# Designing a minibinder against an amidohydrolase-related protein

The target is an amidohydrolase-related domain-containing protein from the Terrabacteria group.

Target sequence: MNMIDAHVHLRGPDLAPGTLEEGDRLGVKLFVCSTVVGMGYYPSFDKVSQSNDDLYAVMRRHPDRVAGYCYVNPRHGEAALEDFRRRIEDQRMIGLKLWVATLCDDPLVYPFIEQAIAYRAPILIHAWRKTVGQLPYESTAAHVANLARRYPEARIIMAHMAGQVESAVNLVEPYPNVYTDTSGSPIGGAEVSIAVSRLGAKRVIFGSDLYGACLASNIGKVLGAGLTTEQLDLVMAQNMESLLQGVSA

Starting binder sequence: SDEVEDFIDDAAYALQDATEAQDAAELARLLEEYQRRFREEFPDASPQDRANFQEVVDHYQKNLQELLQ

A model of the two together, with the target as the first chain:
Amino acid sequence: MNMIDAHVHLRGPDLAPGTLEEGDRLGVKLFVCSTVVGMGYYPSFDKVSQSNDDLYAVMRRHPDRVAGYCYVNPRHGEAALEDFRRRIEDQRMIGLKLWVATLCDDPLVYPFIEQAIAYRAPILIHAWRKTVGQLPYESTAAHVANLARRYPEARIIMAHMAGQVESAVNLVEPYPNVYTDTSGSPIGGAEVSIAVSRLGAKRVIFGSDLYGACLASNIGKVLGAGLTTEQLDLVMAQNMESLLQGVSA
Amino acid sequence: SDEVEDFIDDAAYALQDATEAQDAAELARLLEEYQRRFREEFPDASPQDRANFQEVVDHYQKNLQELLQ
């Protein structure tokens, strides 16, 4: 099986050791990576820009195995927008990563969404509703829904089924431009099955949240979800492949 | 500024750690400490930087109230 892992993090400036070898053993052909881990919640522009440089270096070392999302802190305004342009147009990154520096429906985010739309670039958005320890600007499925309603042309990947599949699918079902990825420890085969049943297999994308997770376990939850062969091919590879093929500078 | 952004980020990390540990006494101590340090270290902070810091403080004050209940 020729899988694409749509949700991977670098470990510091590089892939975690053994990632490509594990991908070879398990059938992952492409890792779509972003930074964010270890950077703080509200990193300065210089830290963010350096992290995108680090990702670009990894992409150059592994051009057939690693693709990249450009991470931005939207609070940096025009500087971040120019960095995003450079990463897509000059360095061939394929998407935008939003994390916890702002809620995803904050107006500060709008110029980045509009630019991603112009590139037809997917937008990977961290979302998670926590019982304890919710971060100040941590998006939920409701914030993703607000963004998707405002920008129906945006191609949004809501990470982790926002940590609670049932409420998340209720909120984003009306917005066909929202996909969700399968990563995250509370997301198992039942949650994958629910997401596929409610959103359709074309809106669910395999992701691992490496390096901080187990690749085999994240593959296993999707294999165990009771999907048809056609649905499995969509979730494991074809949905993300379609998003990647649409990207243009 | 980058210095104020880094300070706010350090504060947020520390406040988040105390919240996740459910350590109300440490959370209260850190809230007081970081507010004092912000006043002392950044007396000329821009209105936007002050607002950004205050949003973080308000969030963790709410977490503290919840822990004390």
């Amino acid at each position: 099986m020729n899988m694409i892992d749509a949700h991977v993090h670098l470990r510091g400036p590089d892939l975690a050791p053994g990632t490509l070898e594990e991908g070879d053993r398990l059938g992952v052909k492409l890792f779509v990576c972003s930074t964010v881990v270890g950077m703080g919640y509200y990193p300065s522009f210089d830290k963010v820009s350096q992290s995108n440089d680090d990702l670009y270096a990894v992409m150059r070392r592994h051009p057939d195995r690693v693709a990249g999302y450009c991470y931005v802190n939207p609070r940096h305004g025009e500087a971040a927008l120019e960095d995003f342009r450079r990463r897509i147009e000059d360095q061939r990154m394929i998407g935008l990563k939003l994390w916890v520096a702002t809620l995803c429906d904050d107006p500060l985010v709008y110029p980045f969404i509009e630019q991603a739309i112009a590139y037809r670039a997917p937008i990977l958005i961290h979302a998670w509703r926590k019982t304890v320890g919710q971060l100040p600007y941590e998006s939920t499925a409701a914030h993703v829904a607000n963004l998707a309603r405002r920008y129906p042309e945006a191609r949004i990947i809501m990470a982790h089924m926002a940590g609670q599949v049932e409420s998340a699918v209720n909120l984003v079902e009306p917005y066909p431009n929202v996909y969700t990825d399968t990563s995250g420890s509370p997301i198992g085969g039942a949650e994958v099955s629910i997401a596929v049943s409610r959103l359709g297999a074309k809106r669910v994308i395999f992701g691992s949240d490496l390096y901080g997770a187990c690749l085999a376990s994240n593959i296993g939850k999707v294999l165990g979800a009771g999907l048809t062969t056609e649905q499995l091919d969509l979730v494991m590879a074809q949905n993300m492949e379609s998003l990647l093929q649409g990207v243009s500078a | 500024s980058d210095e104020v952004e880094d300070f706010i980020d350090d504060a947020a990390y520390a406040l988040q750690d105390a919240t996740e540990a459910q350590d109300a006494a440490e959370l209260a101590r850190l809230l007081e400490e970081y507010q004092r340090r912000f006043r002392e270290e950044f007396p000329d902070a821009s209105p936007q930087d002050r607002a950004n810091f205050q949003e973080v403080v308000d969030h963790y004050q709410k977490n503290l109230q919840e822990l004390l209940q």

All structures and binding outcomes described here are computational predictions, not measurements.

## Along binder helices 1 and 3

The first design combines D to M at position 9, in helix 1, with H to Y at position 59, in helix 3. In predicted binding it underperforms the starting sequence, which is our template until something better replaces it. Neither binder can be placed reliably on the target, so there are no contacts to compare.

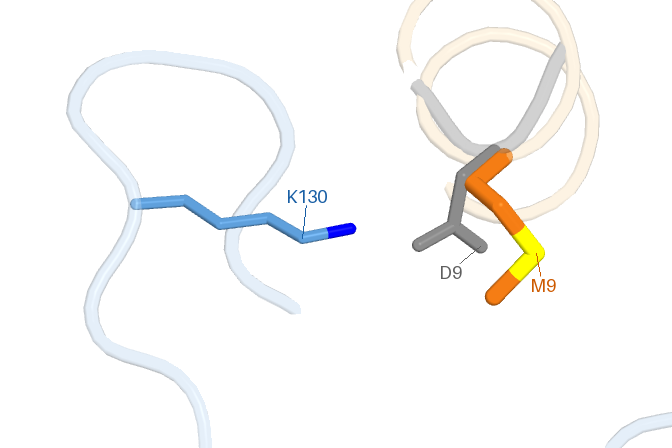
D to M at binder position 9 near target K130, with the old binder overlaid on the new pose, the old side chain gray, the new one orange and target residues blue. Each close-up shows one of several predicted models, with close polar atoms joined by dashes; the description keeps to bonds found in a majority of the models.

Next is Q to W at position 16, in helix 1: likely a poorer binder than the template. A flexible amide becomes a bulky aromatic group, but the binding mode is uncertain with either.

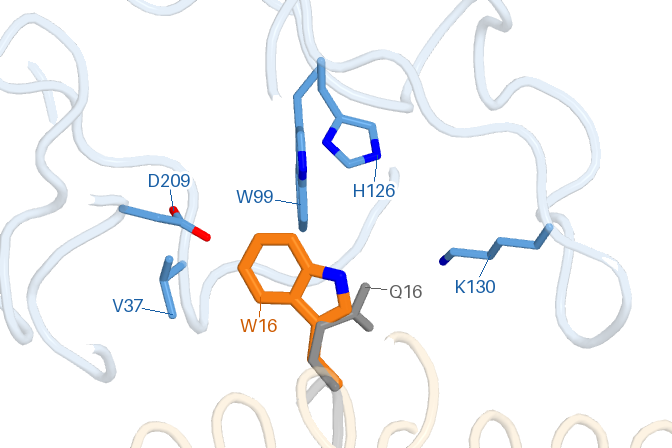
Q to W at binder position 16, with target V37, W99, H126, K130 and D209 and the old binder overlaid on the new pose.

The predicted outcome of T to S at position 19 is a loss in target engagement. This helix 1 residue keeps its hydroxyl and sheds a methyl group. With no dependable placement before or after, the cause is unclear.

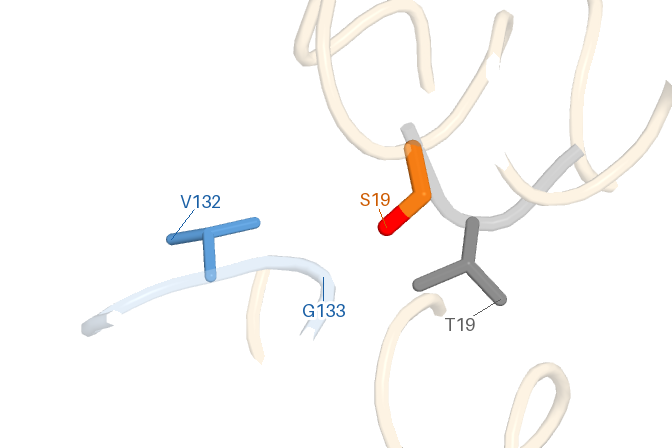
T to S at binder position 19, with target V132 and G133.

With H to M at position 59 alone, modelled binding falls short of the template's. Exchanging the imidazole for a flexible, nonpolar side chain leaves the complex unresolved.

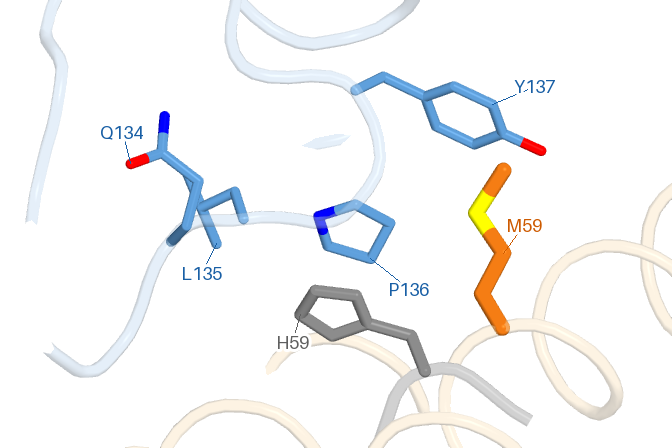
H to M at binder position 59, with target Q134, L135, P136 and Y137.

I to S at position 8 together with Q to F at position 16 is expected to give a weaker binder than the template. Helix 1 loses a hydrophobic side chain at one site and gains one two turns along. There is still no trustworthy interface, and the two effects cannot be separated.

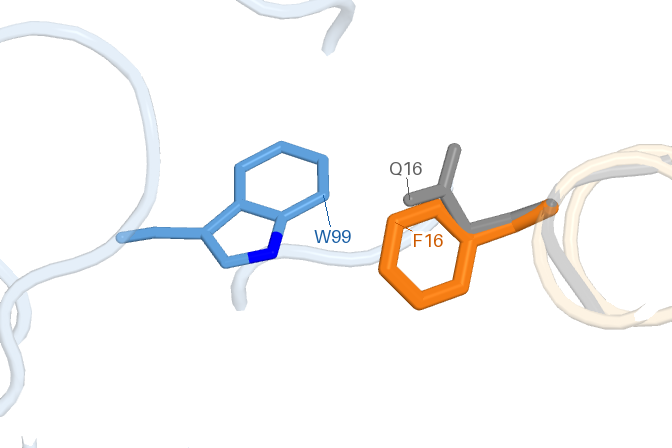
Q to F at binder position 16, with target W99 and the old binder overlaid on the new pose.

For D to N at position 9 with N to D at position 63, the computed outcome is an improvement, and both mutations pass into the template. The binder, previously without a clear site, now has a defined pose. Its N9 rests against target G40 and Y42 and hydrogen-bonds to the backbone of target Y41 and Y42, while its D63, in helix 3, only grazes target Q134. An amide can both donate and accept hydrogen bonds, which suits an exposed loop backbone, but the gain belongs to the pair, since neither mutation is tested alone.

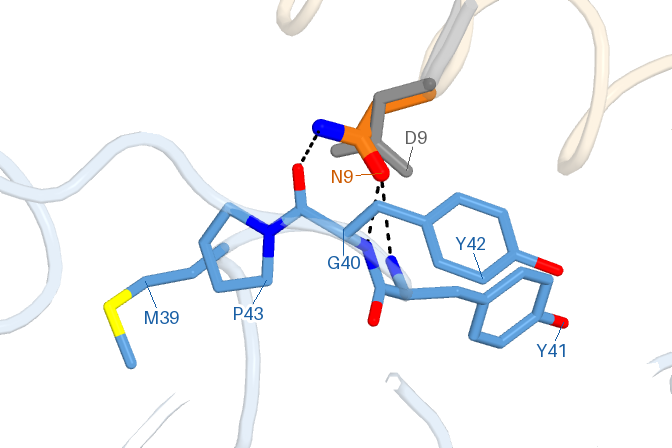
D to N at binder position 9, with target M39 through P43.

## Around target Y41 and Y137

With Y to Q at position 13, in helix 1, predicted binding far outperforms the template's, and this design takes its place. The tyrosine lay against target G40 and Y41 and hydrogen-bonded to the G40 backbone. The glutamine concentrates on target Y41, both touching it and hydrogen-bonding to it.

The neighbours adjust too. Binder E5 gives up contact with target S44 and gains a hydrogen bond to target H76, binder N9 adds one to the backbone of target M39, and binder A12 shifts from target Y41 to Y42. The slimmer side chain may let the whole helix settle more favorably against the loop.

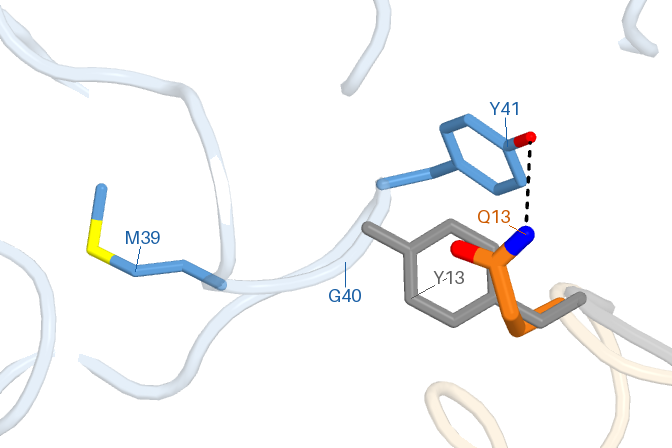
Y to Q at binder position 13, with target M39, G40 and Y41.

N to V at position 52, in helix 3, likely makes a poorer binder than the template. The asparagine only brushes target R75, and the valine makes similarly marginal contact with target R75 and Y137. Binder E55 even gains packing against target Y137, so the contacts do not explain the decline.

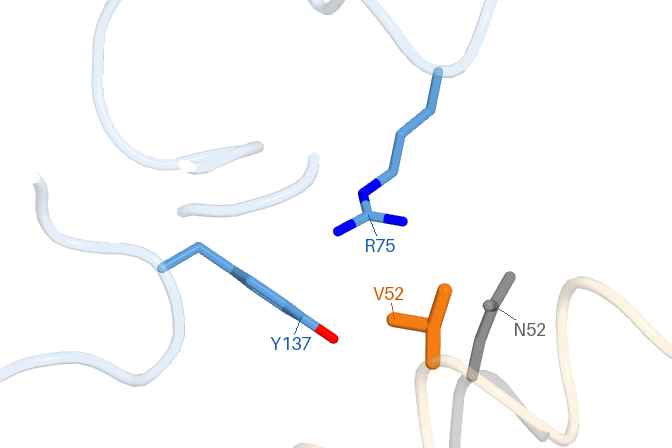
N to V at binder position 52, with target R75 and Y137.

The modelled result of N to I at position 9 is a large loss of engagement. In the template, the asparagine hydrogen-bonds to the main chain of target M39, Y41 and Y42; with isoleucine, the binder no longer has a reliable pose. A branched hydrocarbon cannot make those bonds, which suggests that they help anchor helix 1.

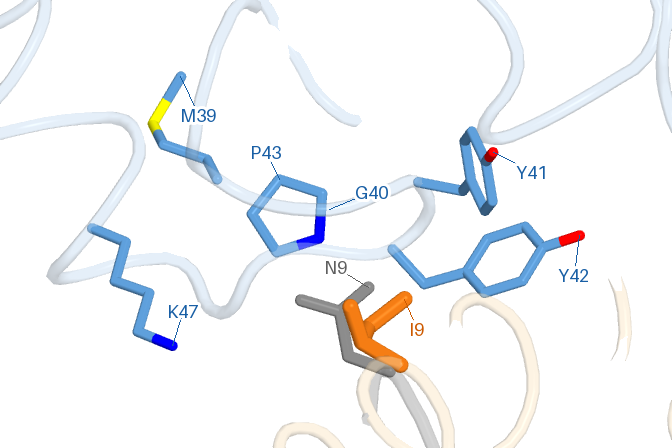
N to I at binder position 9, overlaid on the template's pose, with target M39 through P43 and K47.

The design with Q to T at position 16 falls far below the template in predicted binding. The glutamine lies against target Y41 and L135 and reaches the backbone of target G133 with a hydrogen bond. With threonine, the placement again becomes uncertain. Threonine is polar too, but is probably too short to span that gap, and its branching is less favorable in a helix.

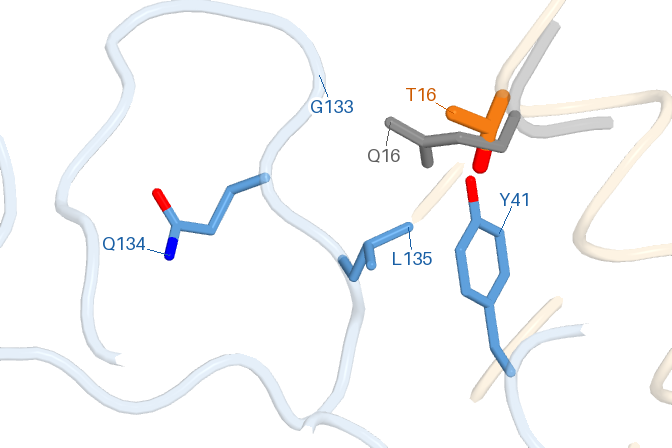
Q to T at binder position 16, with target Y41, G133, Q134 and L135.

Then comes Q to F at position 13: likely a much poorer binder than the template. The phenylalanine touches target G40 and Y41, as the original tyrosine did, but cannot make the glutamine's hydrogen bond to Y41. The bond from binder E5 to target H76 also disappears. That bond is absent with both aromatic residues tried here, so a ring may disturb how the helix sits two turns away.

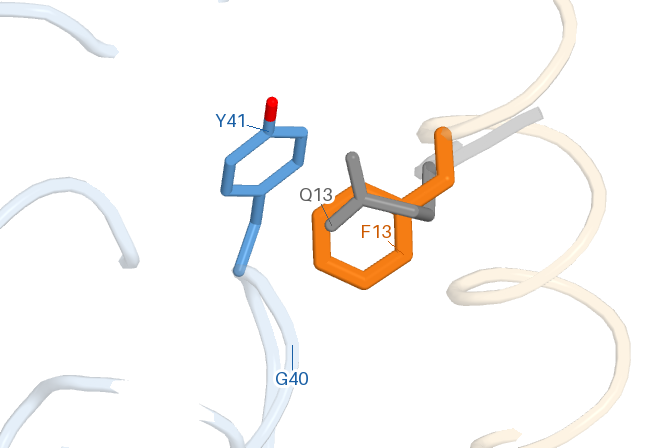
Q to F at binder position 13, with target G40 and Y41.

## The start of helix 1 and target H76

For E to H at position 5, the predicted outcome is a large loss. The glutamate hydrogen-bonds to target H76, whereas the histidine only skims target Y42 and H76. The imidazole probably lacks the reach or geometry to stand in for the carboxylate.

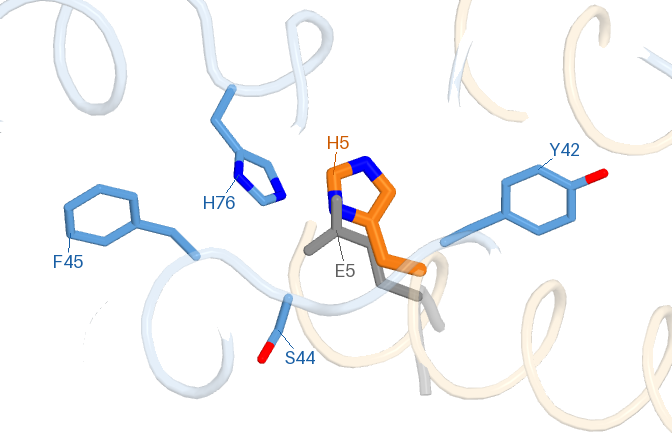
E to H at binder position 5, with target Y42, S44, F45 and H76.

With E to K at position 5, computed binding trails the template's by a wide margin. The lysine lies against target S44 and H76 but makes no hydrogen bond to the histidine. New contacts appear elsewhere: binder D2 touches target S44, binder D6 hydrogen-bonds to that serine, and binder N52 hydrogen-bonds to target R75. They evidently do not compensate. Both replacements at position 5 point to the value of a well-placed acceptor facing target H76.

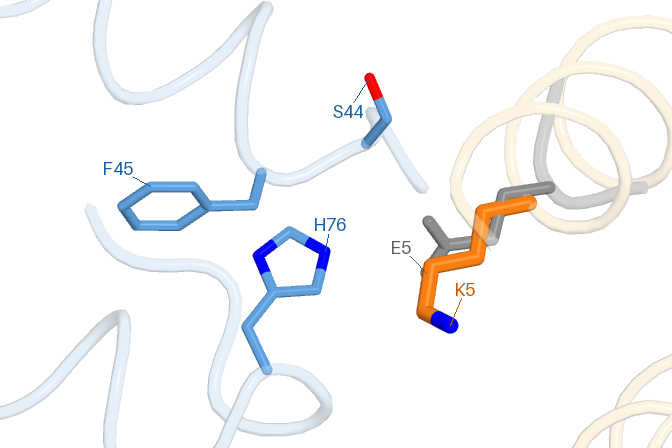
E to K at binder position 5, with target S44, F45 and H76.

## The helix face against target Y42

A to M at position 12 is expected to give a far better binder than the template, and the mutation is carried forward. The alanine reached only target Y42. The methionine contacts target Y41, Y42 and P136, bridging two loops, and binder I8 now also leans on target Y42. A long, flexible, sulfur-containing side chain fits well against aromatic and proline rings, and it plausibly fills space that the methyl group left empty.

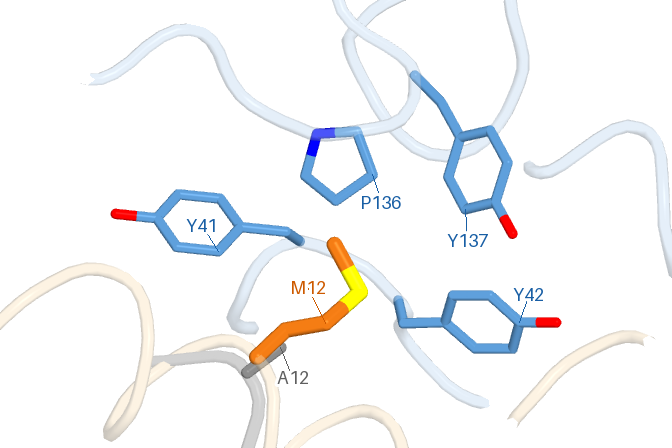
A to M at binder position 12, with target Y41, Y42, P136 and Y137.

The predicted outcome of I to L at position 8 with N to D at position 9 is a loss relative to the template. Leucine contacts target Y42 as isoleucine did. Aspartate keeps the packing against target G40 and Y42 and the backbone bonds to target Y41 and Y42. It gains a salt bridge with target K47 but loses the bond to the backbone of target M39. That bond may need the donor that asparagine has and aspartate lacks, although the leucine could also be responsible for the decline.

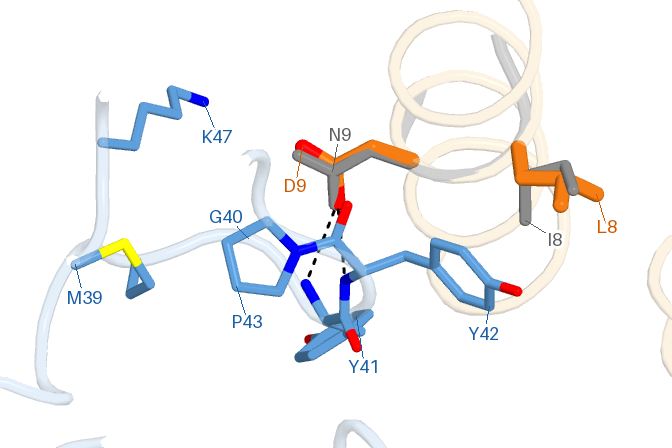
N to D at binder position 9 and I to L at position 8, with target M39 through P43 and K47.

## The whole interface

The best design overall carries D to N at position 9, A to M at position 12, Y to Q at position 13 and N to D at position 63. It is predicted to bind far better than the starting sequence, and its interface is modelled with confidence.

Final binder sequence: SDEVEDFINDAMQALQDATEAQDAAELARLLEEYQRRFREEFPDASPQDRANFQEVVDHYQKDLQELLQ

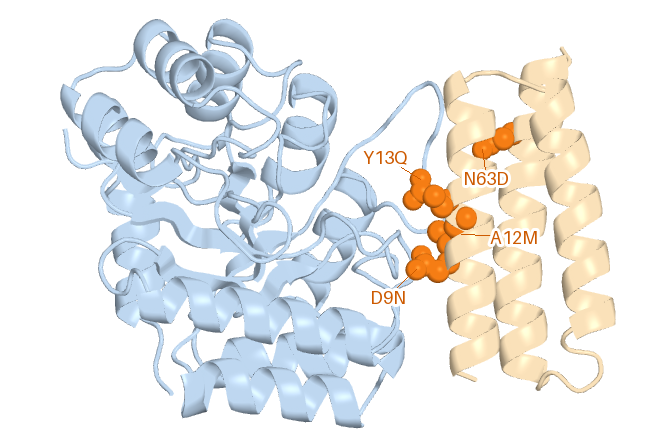
The final complex, with the target pale blue, the binder pale orange and the side chains that differ from the start as orange spheres.

The predictions favor a binder that lays helix 1 across two target loops, one around Y41 and Y42 and the other running from G133 to Y137. At binder position 9 they favor a short amide that hydrogen-bonds to the backbone of target M39, Y41 and Y42. At position 12 they favor a long, flexible hydrophobic residue among target Y41, Y42 and P136, with binder I8 alongside on target Y42.

Around this centre, the preferred side chains are long and polar. Glutamate at position 5 meets target H76, and glutamine at position 16 reaches across target Y41 and L135 to the G133 backbone. Glutamine is also preferred at position 13, where it still lies against target Y41 in the final model, though without its earlier hydrogen bond.

Helix 3 covers the second loop. Binder E55 and H59 hydrogen-bond to target Y137 and the target Q134 backbone respectively, binder V56 rests against target Y137, and binder H59 and Y60 contact target P136. None of these positions is varied once the pose is established, so their preferences remain open.

The predictions argue most strongly against histidine or lysine at binder position 5, isoleucine at 9, an aromatic ring at 13 and a short, branched residue at 16. Added contacts do not by themselves improve modelled binding: the favored design gains nonpolar packing between the loops while keeping the hydrogen bonds to their backbones and to target H76.